# A nanobody against a phenylacetic acid degradation protein

A lone tyrosine stands out at this site, the only aromatic side chain among the charged and small residues of several strands and a glycine-rich loop. It belongs to our target, a phenylacetic acid degradation protein from Bacillales. Every structure and outcome here is computed, and none comes from an assay.

The target sequence: MVQKPGNRVESLNAFNRLLGIRVLEETPDGARAELVVRPEFFNSMEGIVHGGVVATLLDVVMGHAAAPHQDGVQQSVTAEFKVNFLRPATGERLVAASRIVKRGRRLVVATAEAYGGDGALVAVALGTYALRGEVGR

The starting binder, a 118-residue nanobody: DVQLVESGGGLVQPGGSLRLSCVASGFPISDYIMGWVRQAPGKGLEWVSEILSPGSTSYADSVKGRFAISRDNAKNTLYLQMNRLKPEDTAVYYCARGEVRRLNFDYAGQGTQVTVSS

Co-folded model of the target and the binder:
């Protein structure tokens, strides 16, 4: 029996909707997100998900951990992040999870990992997110 | 070759505790989503818990607050600490690799029996 994923956190981000990113959990300590792979996501090698798609999923999941969305609107912007790609991303779905490393007054540092369809770790990331004004302190 | 071997099951009274272990070989558990599923008598598989990375764990509602998943990467071993056990927790417990929360996994062990009974 396979439980279908639900959208637990709504986002007005049009690019996230274009990629089909669903944020499944959003807590003070981290977030979890996924997407279903489509052929439009492949790089020039058949069946390999473009690194930009993986990077976007990681950026989204870290941003949601850094500052929960309010009424579908992000409460932080990305200052920087880097991704180390460890394995070709394959399979029907990508899953990512993020964790807060440090919450500063204006800046939040997070780390995240992404997994392919077989559950294999395909990428890791570290990012810094700038809070928008009155986001919780 | 990939192999998962569960242990630590047994008979326990309601309210008791057990710790399940799963020794993995053929791959490093740190590189994969890992988790626990269970099958009660006459029932289908049910997801119990999943761990992606340190600090990224999840639990079925029926066990949240009572069960804790963890791993020891140096021993290549996954654990499930089960506290405040109930008769409803009686099942064969399987360690699995993959999207365990979705019951979409490529490897599982032979299972270990947990029986919660007076």
């Amino acid at each position: 029996m396979v439980q279908k994923p639900g959208n637990r956190v709504e986002s007005l981000n049009a690019f996230n909707r274009l990629l089909g990113i669903r944020v499944l959990e959003e807590t003070p300590d981290g977030a979890r997100a996924e997407l279903v792979v489509r052929p439009e996501f492949f790089n020039s090698m058949e069946g390999i998900v473009h690194g930009g798609v993986v990077a976007t999923l990681l950026d989204v999941v870290m941003g949601h951990a850094a500052a929960p969305h309010q009424d579908g609107v992000q409460q932080s912007v990305t200052a920087e992040f880097k991704v180390n790609f460890l394995r070709p991303a394959t399979g029907e779905r990508l899953v990512a999870a993020s964790r807060i490393v440090k919450r500063g007054r204006r800046l939040v540092v997070a780390t995240a990992e992404a997994y392919g369809g077989d559950g294999a770790l395909v990428a890791v990331a570290l990012g810094t997110y700038a809070l928008r004004g009155e986001v919780g302190r | 070759d990939v192999q998962l071997v569960e242990s630590g099951g047994g008979l326990v009274q309601p309210g008791g505790s057990l710790r399940l272990s799963c020794v993995a070989s053929g791959f490093p558990i740190s590189d994969y989503i890992m988790g626990w599923v269970r099958q009660a008598p006459g029932k289908g598989l049910e997801w119990v818990s999943e761990i992606l990375s340190p600090g990224s764990t999840s639990y079925a509602d029926s066990v949240k607050g009572r069960f804790a998943i963890s791993r020891d990467n140096a021993k290549n071993t996954l654990y499930l600490q089960m506290n405040r056990l109930k008769p409803e927790d009686t099942a064969v417990y399987y360690c699995a690799r993959g999207e365990v929360r979705r019951l979409n996994f490529d490897y599982a062990g032979q299972g270990t029996q947990v029986t919660v009974s007076s």

Numbering runs sequentially along each chain and follows no antibody scheme. In the binder's first loop, CDR1, Asp31 and Ile33 form backbone hydrogen bonds with target Leu121 and Gly119. Around CDR2, Leu52 rests on target Tyr115 and Glu50 pairs with target Arg32. In CDR3, Glu99, Arg101 and Arg102 form salt bridges with target Arg93, Glu25 and Glu34, respectively. Each trial alters the best design so far, which we call the baseline.

## CDR1 and CDR2, around target Tyr115

Binder Tyr32 hydrogen-bonds to target Arg87 and lies against Ala120, while binder Ser53 hydrogen-bonds to target Glu113. What does Tyr32Pro + Ser53Met do to binding strength?

Predicted strength falls sharply, and the binder can no longer be placed reliably. Proline may distort CDR1, or methionine may crowd the target's strands, but this pair cannot tell us which.

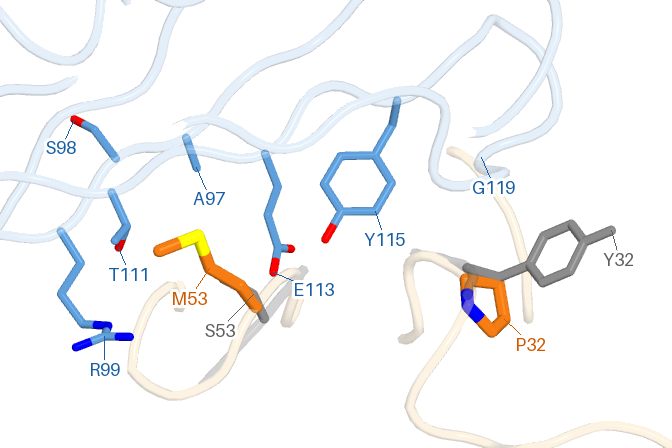
Tyr32Pro + Ser53Met, with old side chains gray, new ones orange and target residues blue, including Glu113, Tyr115 and Gly119. Only one of the repeated predictions is pictured each time, with dashes for its possible hydrogen bonds; some don't hold up in repeat predictions, and the text doesn't count them.

Binder Asp31 holds target Leu121 through its backbone, and binder Ser56 only grazes target Ala97. What effect should we expect from Asp31Ile + Ser56Ile?

It is expected to diminish binding. Ile31 keeps the backbone bond and adds packing against Leu121, Ile56 settles on Ala97, and binder Ser53 loses its bond to target Glu113. Extra hydrophobic contact is evidently no guarantee of a gain.

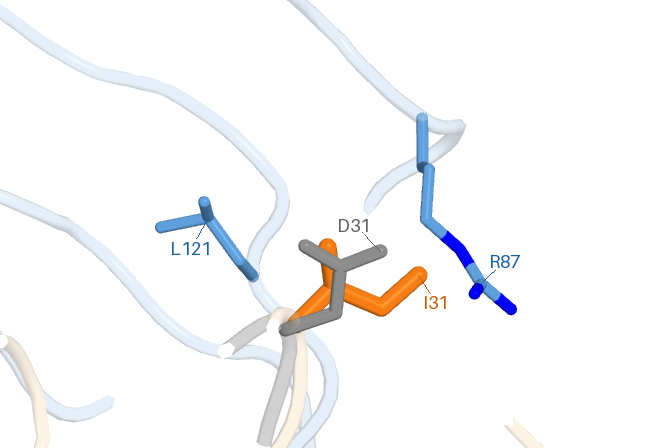
Asp31Ile beside target Arg87 and Leu121.

Binder Ile29 has no lasting contact with the target. Does Ile29Val undermine what the baseline does well?

No, predicted binding keeps pace, and we retain the baseline. Valine makes no lasting contact either. The bond from binder Ser53 to target Glu113 disappears again, this time without evident cost, which suggests it contributes little.

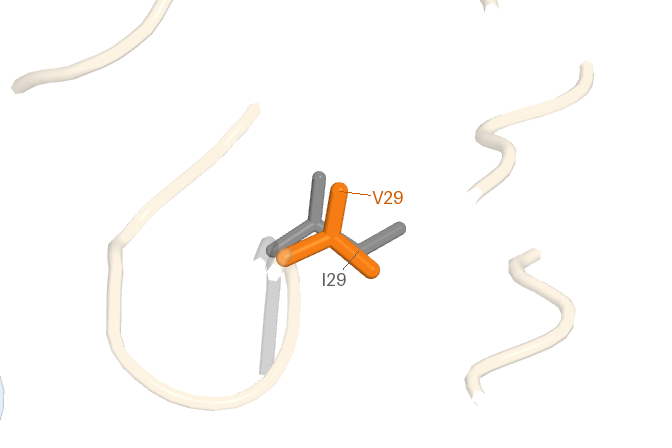
Ile29Val, with no target residue near enough to draw.

Binder Ile33 packs against target Tyr115 and Gly119, besides bonding to the latter's backbone. How would you characterise binding after Ile33Ser?

It is severely impaired in the prediction, which finds no dependable arrangement for the complex. Serine could make the same backbone bond, so the likely loss is the hydrophobic side chain that covers the tyrosine ring.

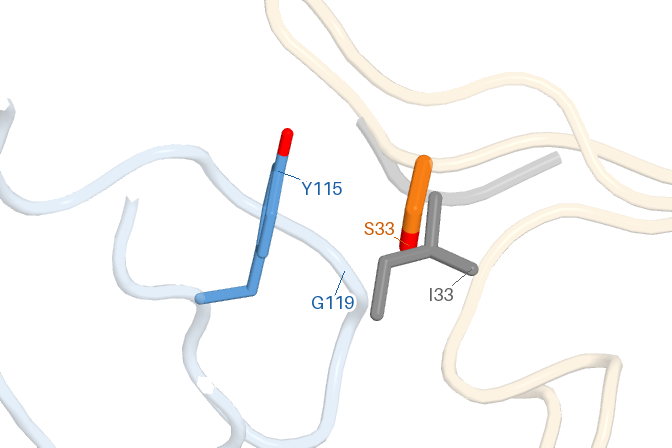
Ile33Ser with target Tyr115 and Gly119.

In the baseline, binder Ser53 still hydrogen-bonds to target Glu113. What is the impact of Ser53Ala?

Computed binding strength increases, and this becomes the baseline. Ala53 nestles against target Tyr115 and Leu121, and its backbone bonds to Tyr115. Binder Leu52 gives up its own bond to Tyr115 and its contact with target Arg32, while binder Pro54 and Tyr32 gain packing on target Glu113 and Gly119, respectively. Removing the hydroxyl seems to let CDR2 settle more snugly on a nonpolar patch.

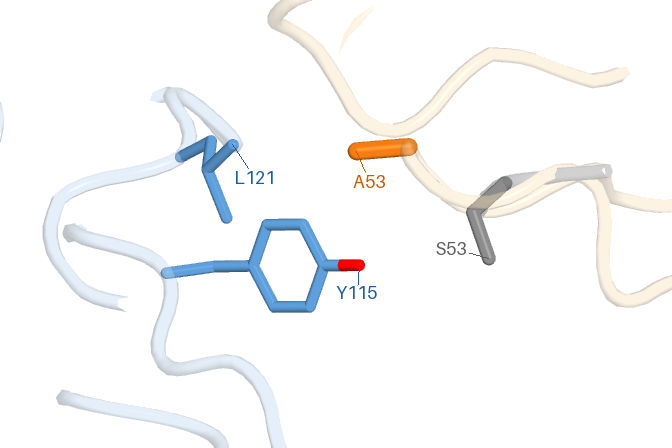
Ser53Ala by target Tyr115 and Leu121, with the old binder laid onto the new pose.

## The target's glycine-rich loop and neighbouring strands

Binder Tyr32 now covers target Gly119 and Ala120. Binder Glu99 pairs with target Arg93, though it lies near the like charge of target Glu34. What do you expect from Tyr32His + Glu99Arg?

Binding is expected to diminish greatly. His32 keeps both loop contacts, while the new arginine lies against target Arg93 and Val95. Trading a salt bridge for repulsion is a plausible cause, although the histidine may share the blame.

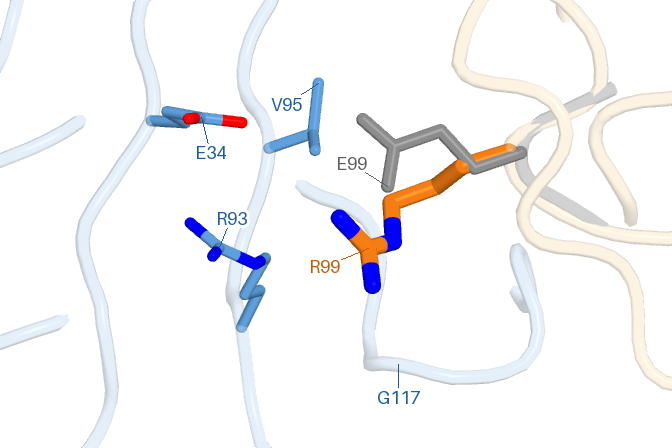
Glu99Arg among target Glu34, Arg93, Val95 and Gly117.

Suppose the binder's ring over target Gly119 and Ala120 loses only its hydroxyl. Does Tyr32Phe undercut the baseline?

No, modelled binding stays about level, and tyrosine remains. Phenylalanine spans target Asp118, Gly119 and Ala120, so the ring appears to matter more than the hydroxyl. Glycine leaves its backbone exposed, which suits a flat partner.

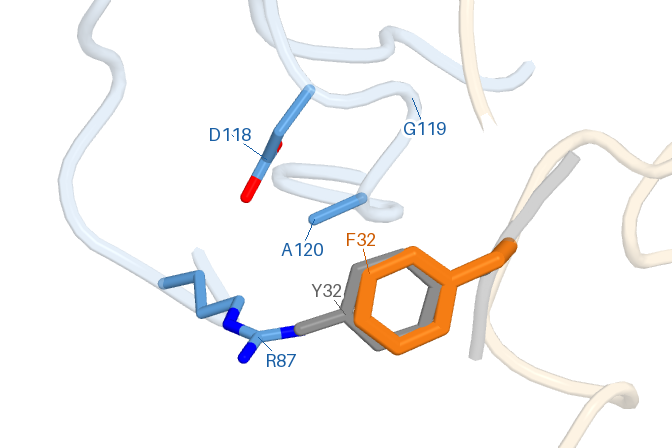
Tyr32Phe with target Arg87, Asp118, Gly119 and Ala120.

Binder Ile33 sits on target Tyr115 and Gly119, and binder Ser56 now brushes target Arg99. How does binding fare with Ile33Thr + Ser56Lys?

It is predicted to be badly impaired, with no convincing placement of the binder. Threonine offers less hydrophobic surface, and lysine could bring a positive charge near the target's arginine. Either might be responsible.

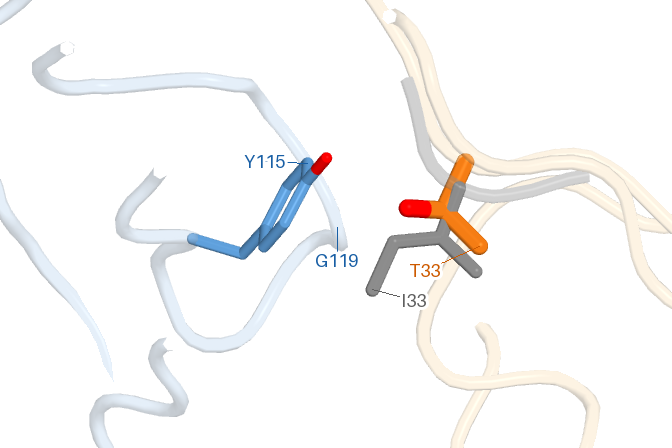
Ile33Thr beside target Tyr115 and Gly119.

Binder Leu52 touches target Tyr115, while binder Arg102 pairs with target Glu34 near the target's Arg22 and Arg93. What happens to binding strength with Leu52Trp + Arg102Tyr?

Predicted strength drops steeply. Trp52 spreads over target Arg32, Val95, Ala97 and Tyr115, and Tyr102 packs against Arg32 and hydrogen-bonds to it. Meanwhile binder Glu50 loses its salt bridge to that arginine. The bulky newcomers may be displacing a more valuable interaction.

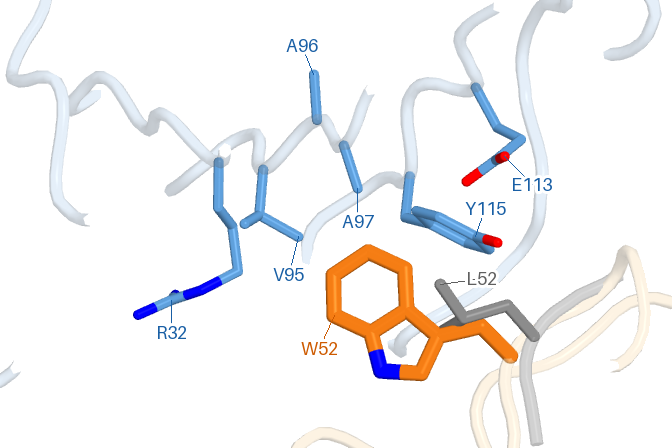
Leu52Trp among target residues including Arg32, Val95, Ala97 and Tyr115.

Binder Ser56 makes only glancing contact with target Arg99. What is the expected effect of Ser56Gln?

Essentially none is predicted, so the baseline stands. Glutamine is long enough to lie against the arginine, but contact between such flexible side chains may be worth little.

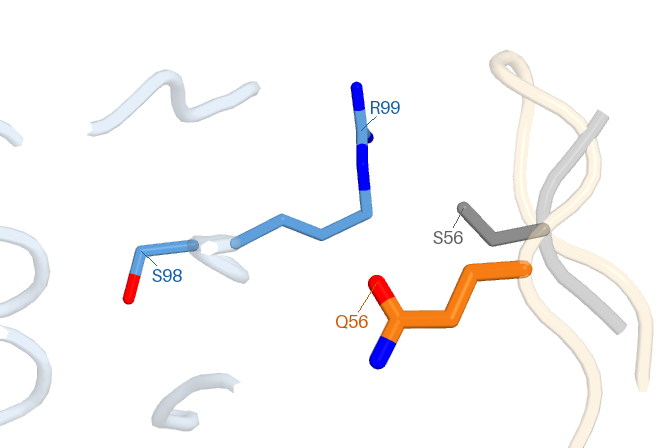
Ser56Gln near target Ser98 and Arg99.

Binder Asp31 has its backbone bond to target Leu121, and binder Glu99 its salt bridge to target Arg93. Does Asp31Leu + Glu99Tyr undermine the baseline?

Yes, computed binding weakens. Leu31 preserves the backbone bond. Tyr99 packs against target Arg93 and Val95 and hydrogen-bonds to the backbone there and at Tyr115 and Gly116. However, the salt bridge is gone, and binder Tyr32 slips off target Gly119. These losses may outweigh the gains, though we cannot separate the substitutions.

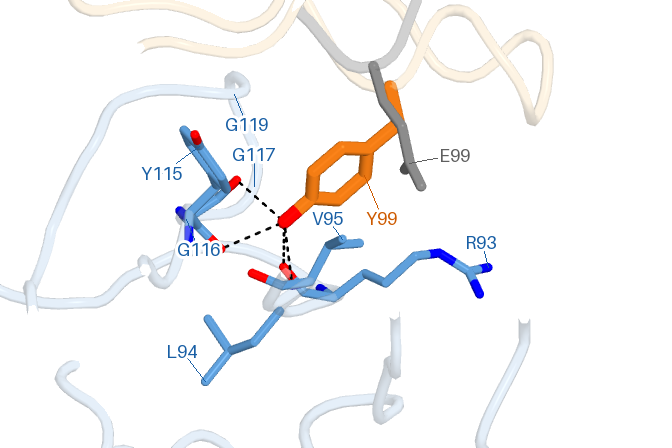
Glu99Tyr with target residues including Arg93, Val95, Tyr115 and Gly116.

Return to binder Tyr32, lying over target Gly119 and Ala120. How would you describe binding after Tyr32Lys?

It is heavily impaired in the model. Lysine forms a salt bridge with target Asp118 and still touches Ala120, but no longer covers Gly119. A charge pair apparently cannot replace a broad ring on this loop.

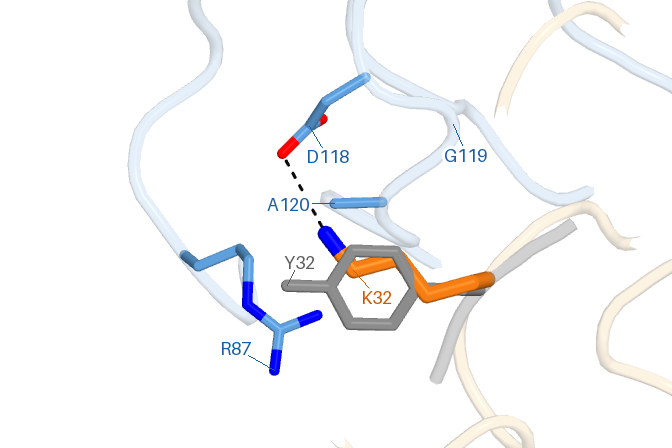
Tyr32Lys beside target Arg87, Asp118, Gly119 and Ala120.

## The surface from target Arg93 to Tyr115 and its loop

Binder Asn104, in CDR3, has no stable partner on the target. What does Asn104Arg do to binding strength?

Predicted strength rises, and Arg104 joins Ala53 in the baseline. It forms a salt bridge with target Glu34 and lies along target Arg93 despite their like charges, while binder Arg102 is no longer close to Arg93. Longer reach and rearranged charges may both help.

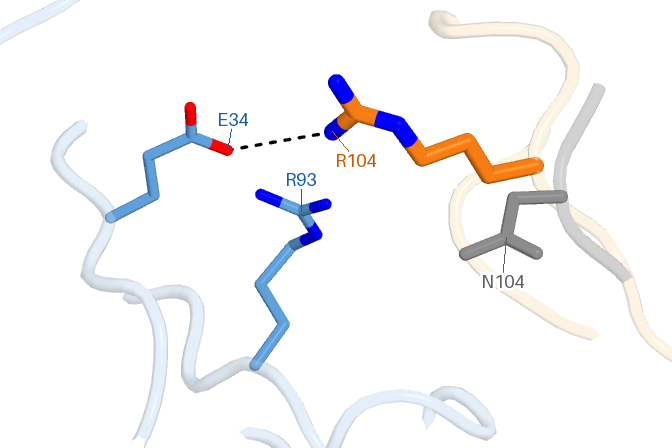
Asn104Arg with target Glu34 and Arg93.

Binder Ile33 still rests on target Tyr115 and Gly119. What should we expect from Ile33Thr alone?

Binding is expected to diminish drastically, and no trustworthy complex emerges. Threonine branches as isoleucine does, yet fares like serine. Both are smaller and polar, so this position probably needs hydrophobic bulk.

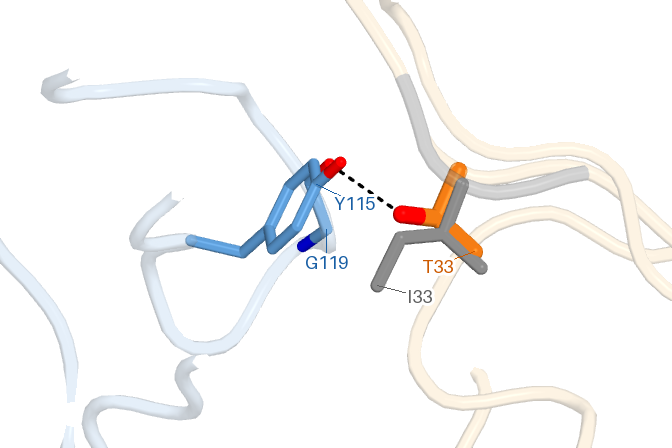
Ile33Thr next to target Tyr115 and Gly119.

In this baseline, binder Leu52 touches both Arg32 and Tyr115 of the target. Does Leu52Phe compromise that fit?

Yes, predicted binding is weaker. Phenylalanine keeps both contacts and reaches target Ala97, and binder Ser58 gains a hydrogen bond to Arg32. The contacts do not explain the decline, although the earlier tryptophan also hints that aromatic rings fit poorly here.

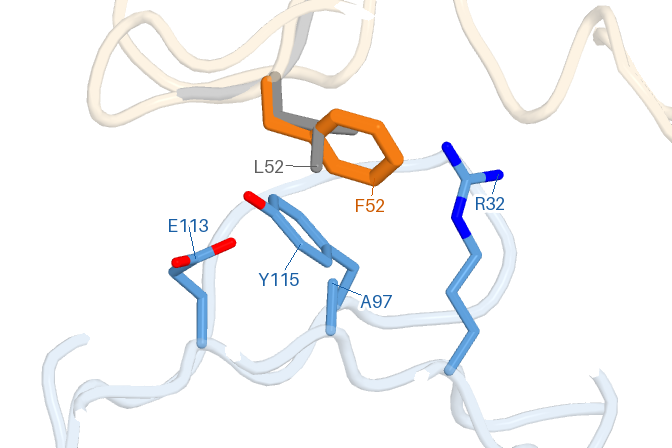
Leu52Phe among target Arg32, Ala97, Glu113 and Tyr115.

Binder Glu99 pairs with target Arg93, touches Val95 and remains near Glu34, while binder Arg102 now leans on target Leu24. How does binding turn out with Glu99Leu + Arg102Ser?

It is predicted to improve, and both substitutions enter the baseline. Leu99 fits against target Arg93, Val95 and Gly117, while Ser102 finds no steady partner. Binder Arg101 gains packing on target Arg32, and binder Arg104 loses its bridge to Glu34. Leucine plausibly suits the valine and the arginine's hydrocarbon stem while removing repulsion from Glu34, but neither substitution is tested alone.

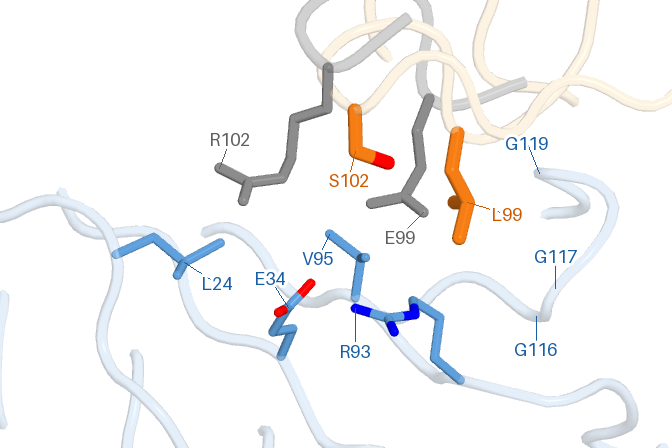
Glu99Leu + Arg102Ser with target residues including Leu24, Glu34, Arg93, Val95 and Gly117.

Binder Tyr32 now stretches across target Asp118, Gly119 and Ala120. What is the impact of Tyr32Pro by itself?

Computed binding strength decreases greatly, so tyrosine stays. Proline merely skims Gly119 and Ala120. As with lysine, the likely cost is the lost aromatic surface, perhaps compounded by backbone strain.

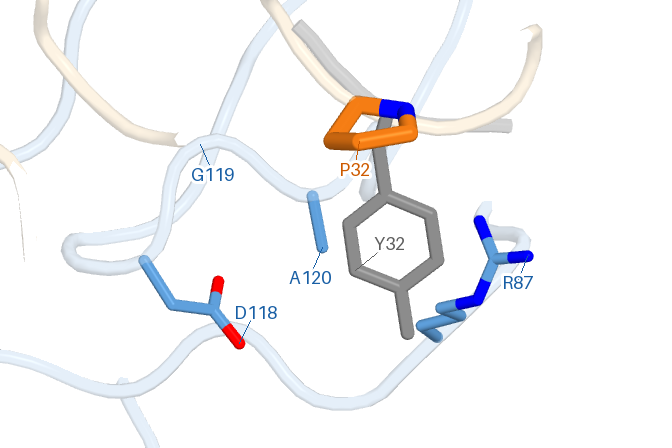
Tyr32Pro by target Arg87, Asp118, Gly119 and Ala120.

## The whole interface

The best design carries Ser53Ala + Glu99Leu + Arg102Ser + Asn104Arg. It is predicted to bind far better than the start, and its interface is modelled with confidence.

Its sequence: DVQLVESGGGLVQPGGSLRLSCVASGFPISDYIMGWVRQAPGKGLEWVSEILAPGSTSYADSVKGRFAISRDNAKNTLYLQMNRLKPEDTAVYYCARGLVRSLRFDYAGQGTQVTVSS

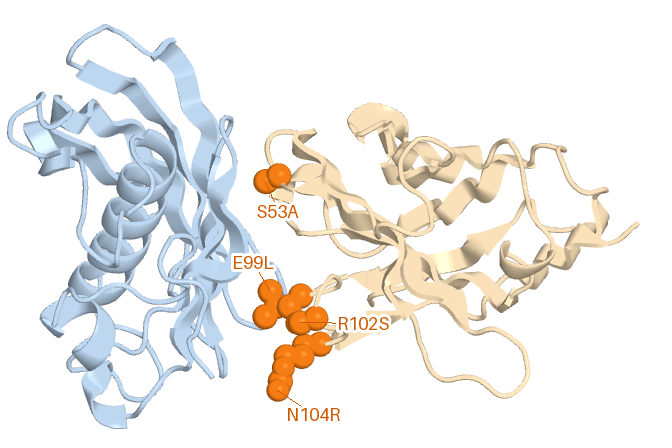
The final complex, with the target pale blue, the binder pale orange and side chains that differ from the start as orange spheres.

So what does this target want? The predictions favor compact nonpolar side chains around target Tyr115: isoleucine at binder position 33, leucine at 52 and alanine at 53. Along the target's loop they favor tyrosine or phenylalanine at binder position 32, flanked by backbone hydrogen bonds from 31 and 33. Near target Arg93 and Val95 they favor arginine at binder position 104, and leucine at 99 together with serine at 102. Salt bridges from binder Asp31, Glu50 and Arg101 to target Arg87, Arg32 and Glu25, respectively, complete the modelled interface.

On the binder, the predictions tolerate valine at 29 and glutamine at 56. They argue against small polar residues at 33, proline or lysine at 32 and aromatic rings at 52. Less certainly, because these come only in paired substitutions, they also disfavor arginine or tyrosine at 99 and hydrophobic replacements for Asp31.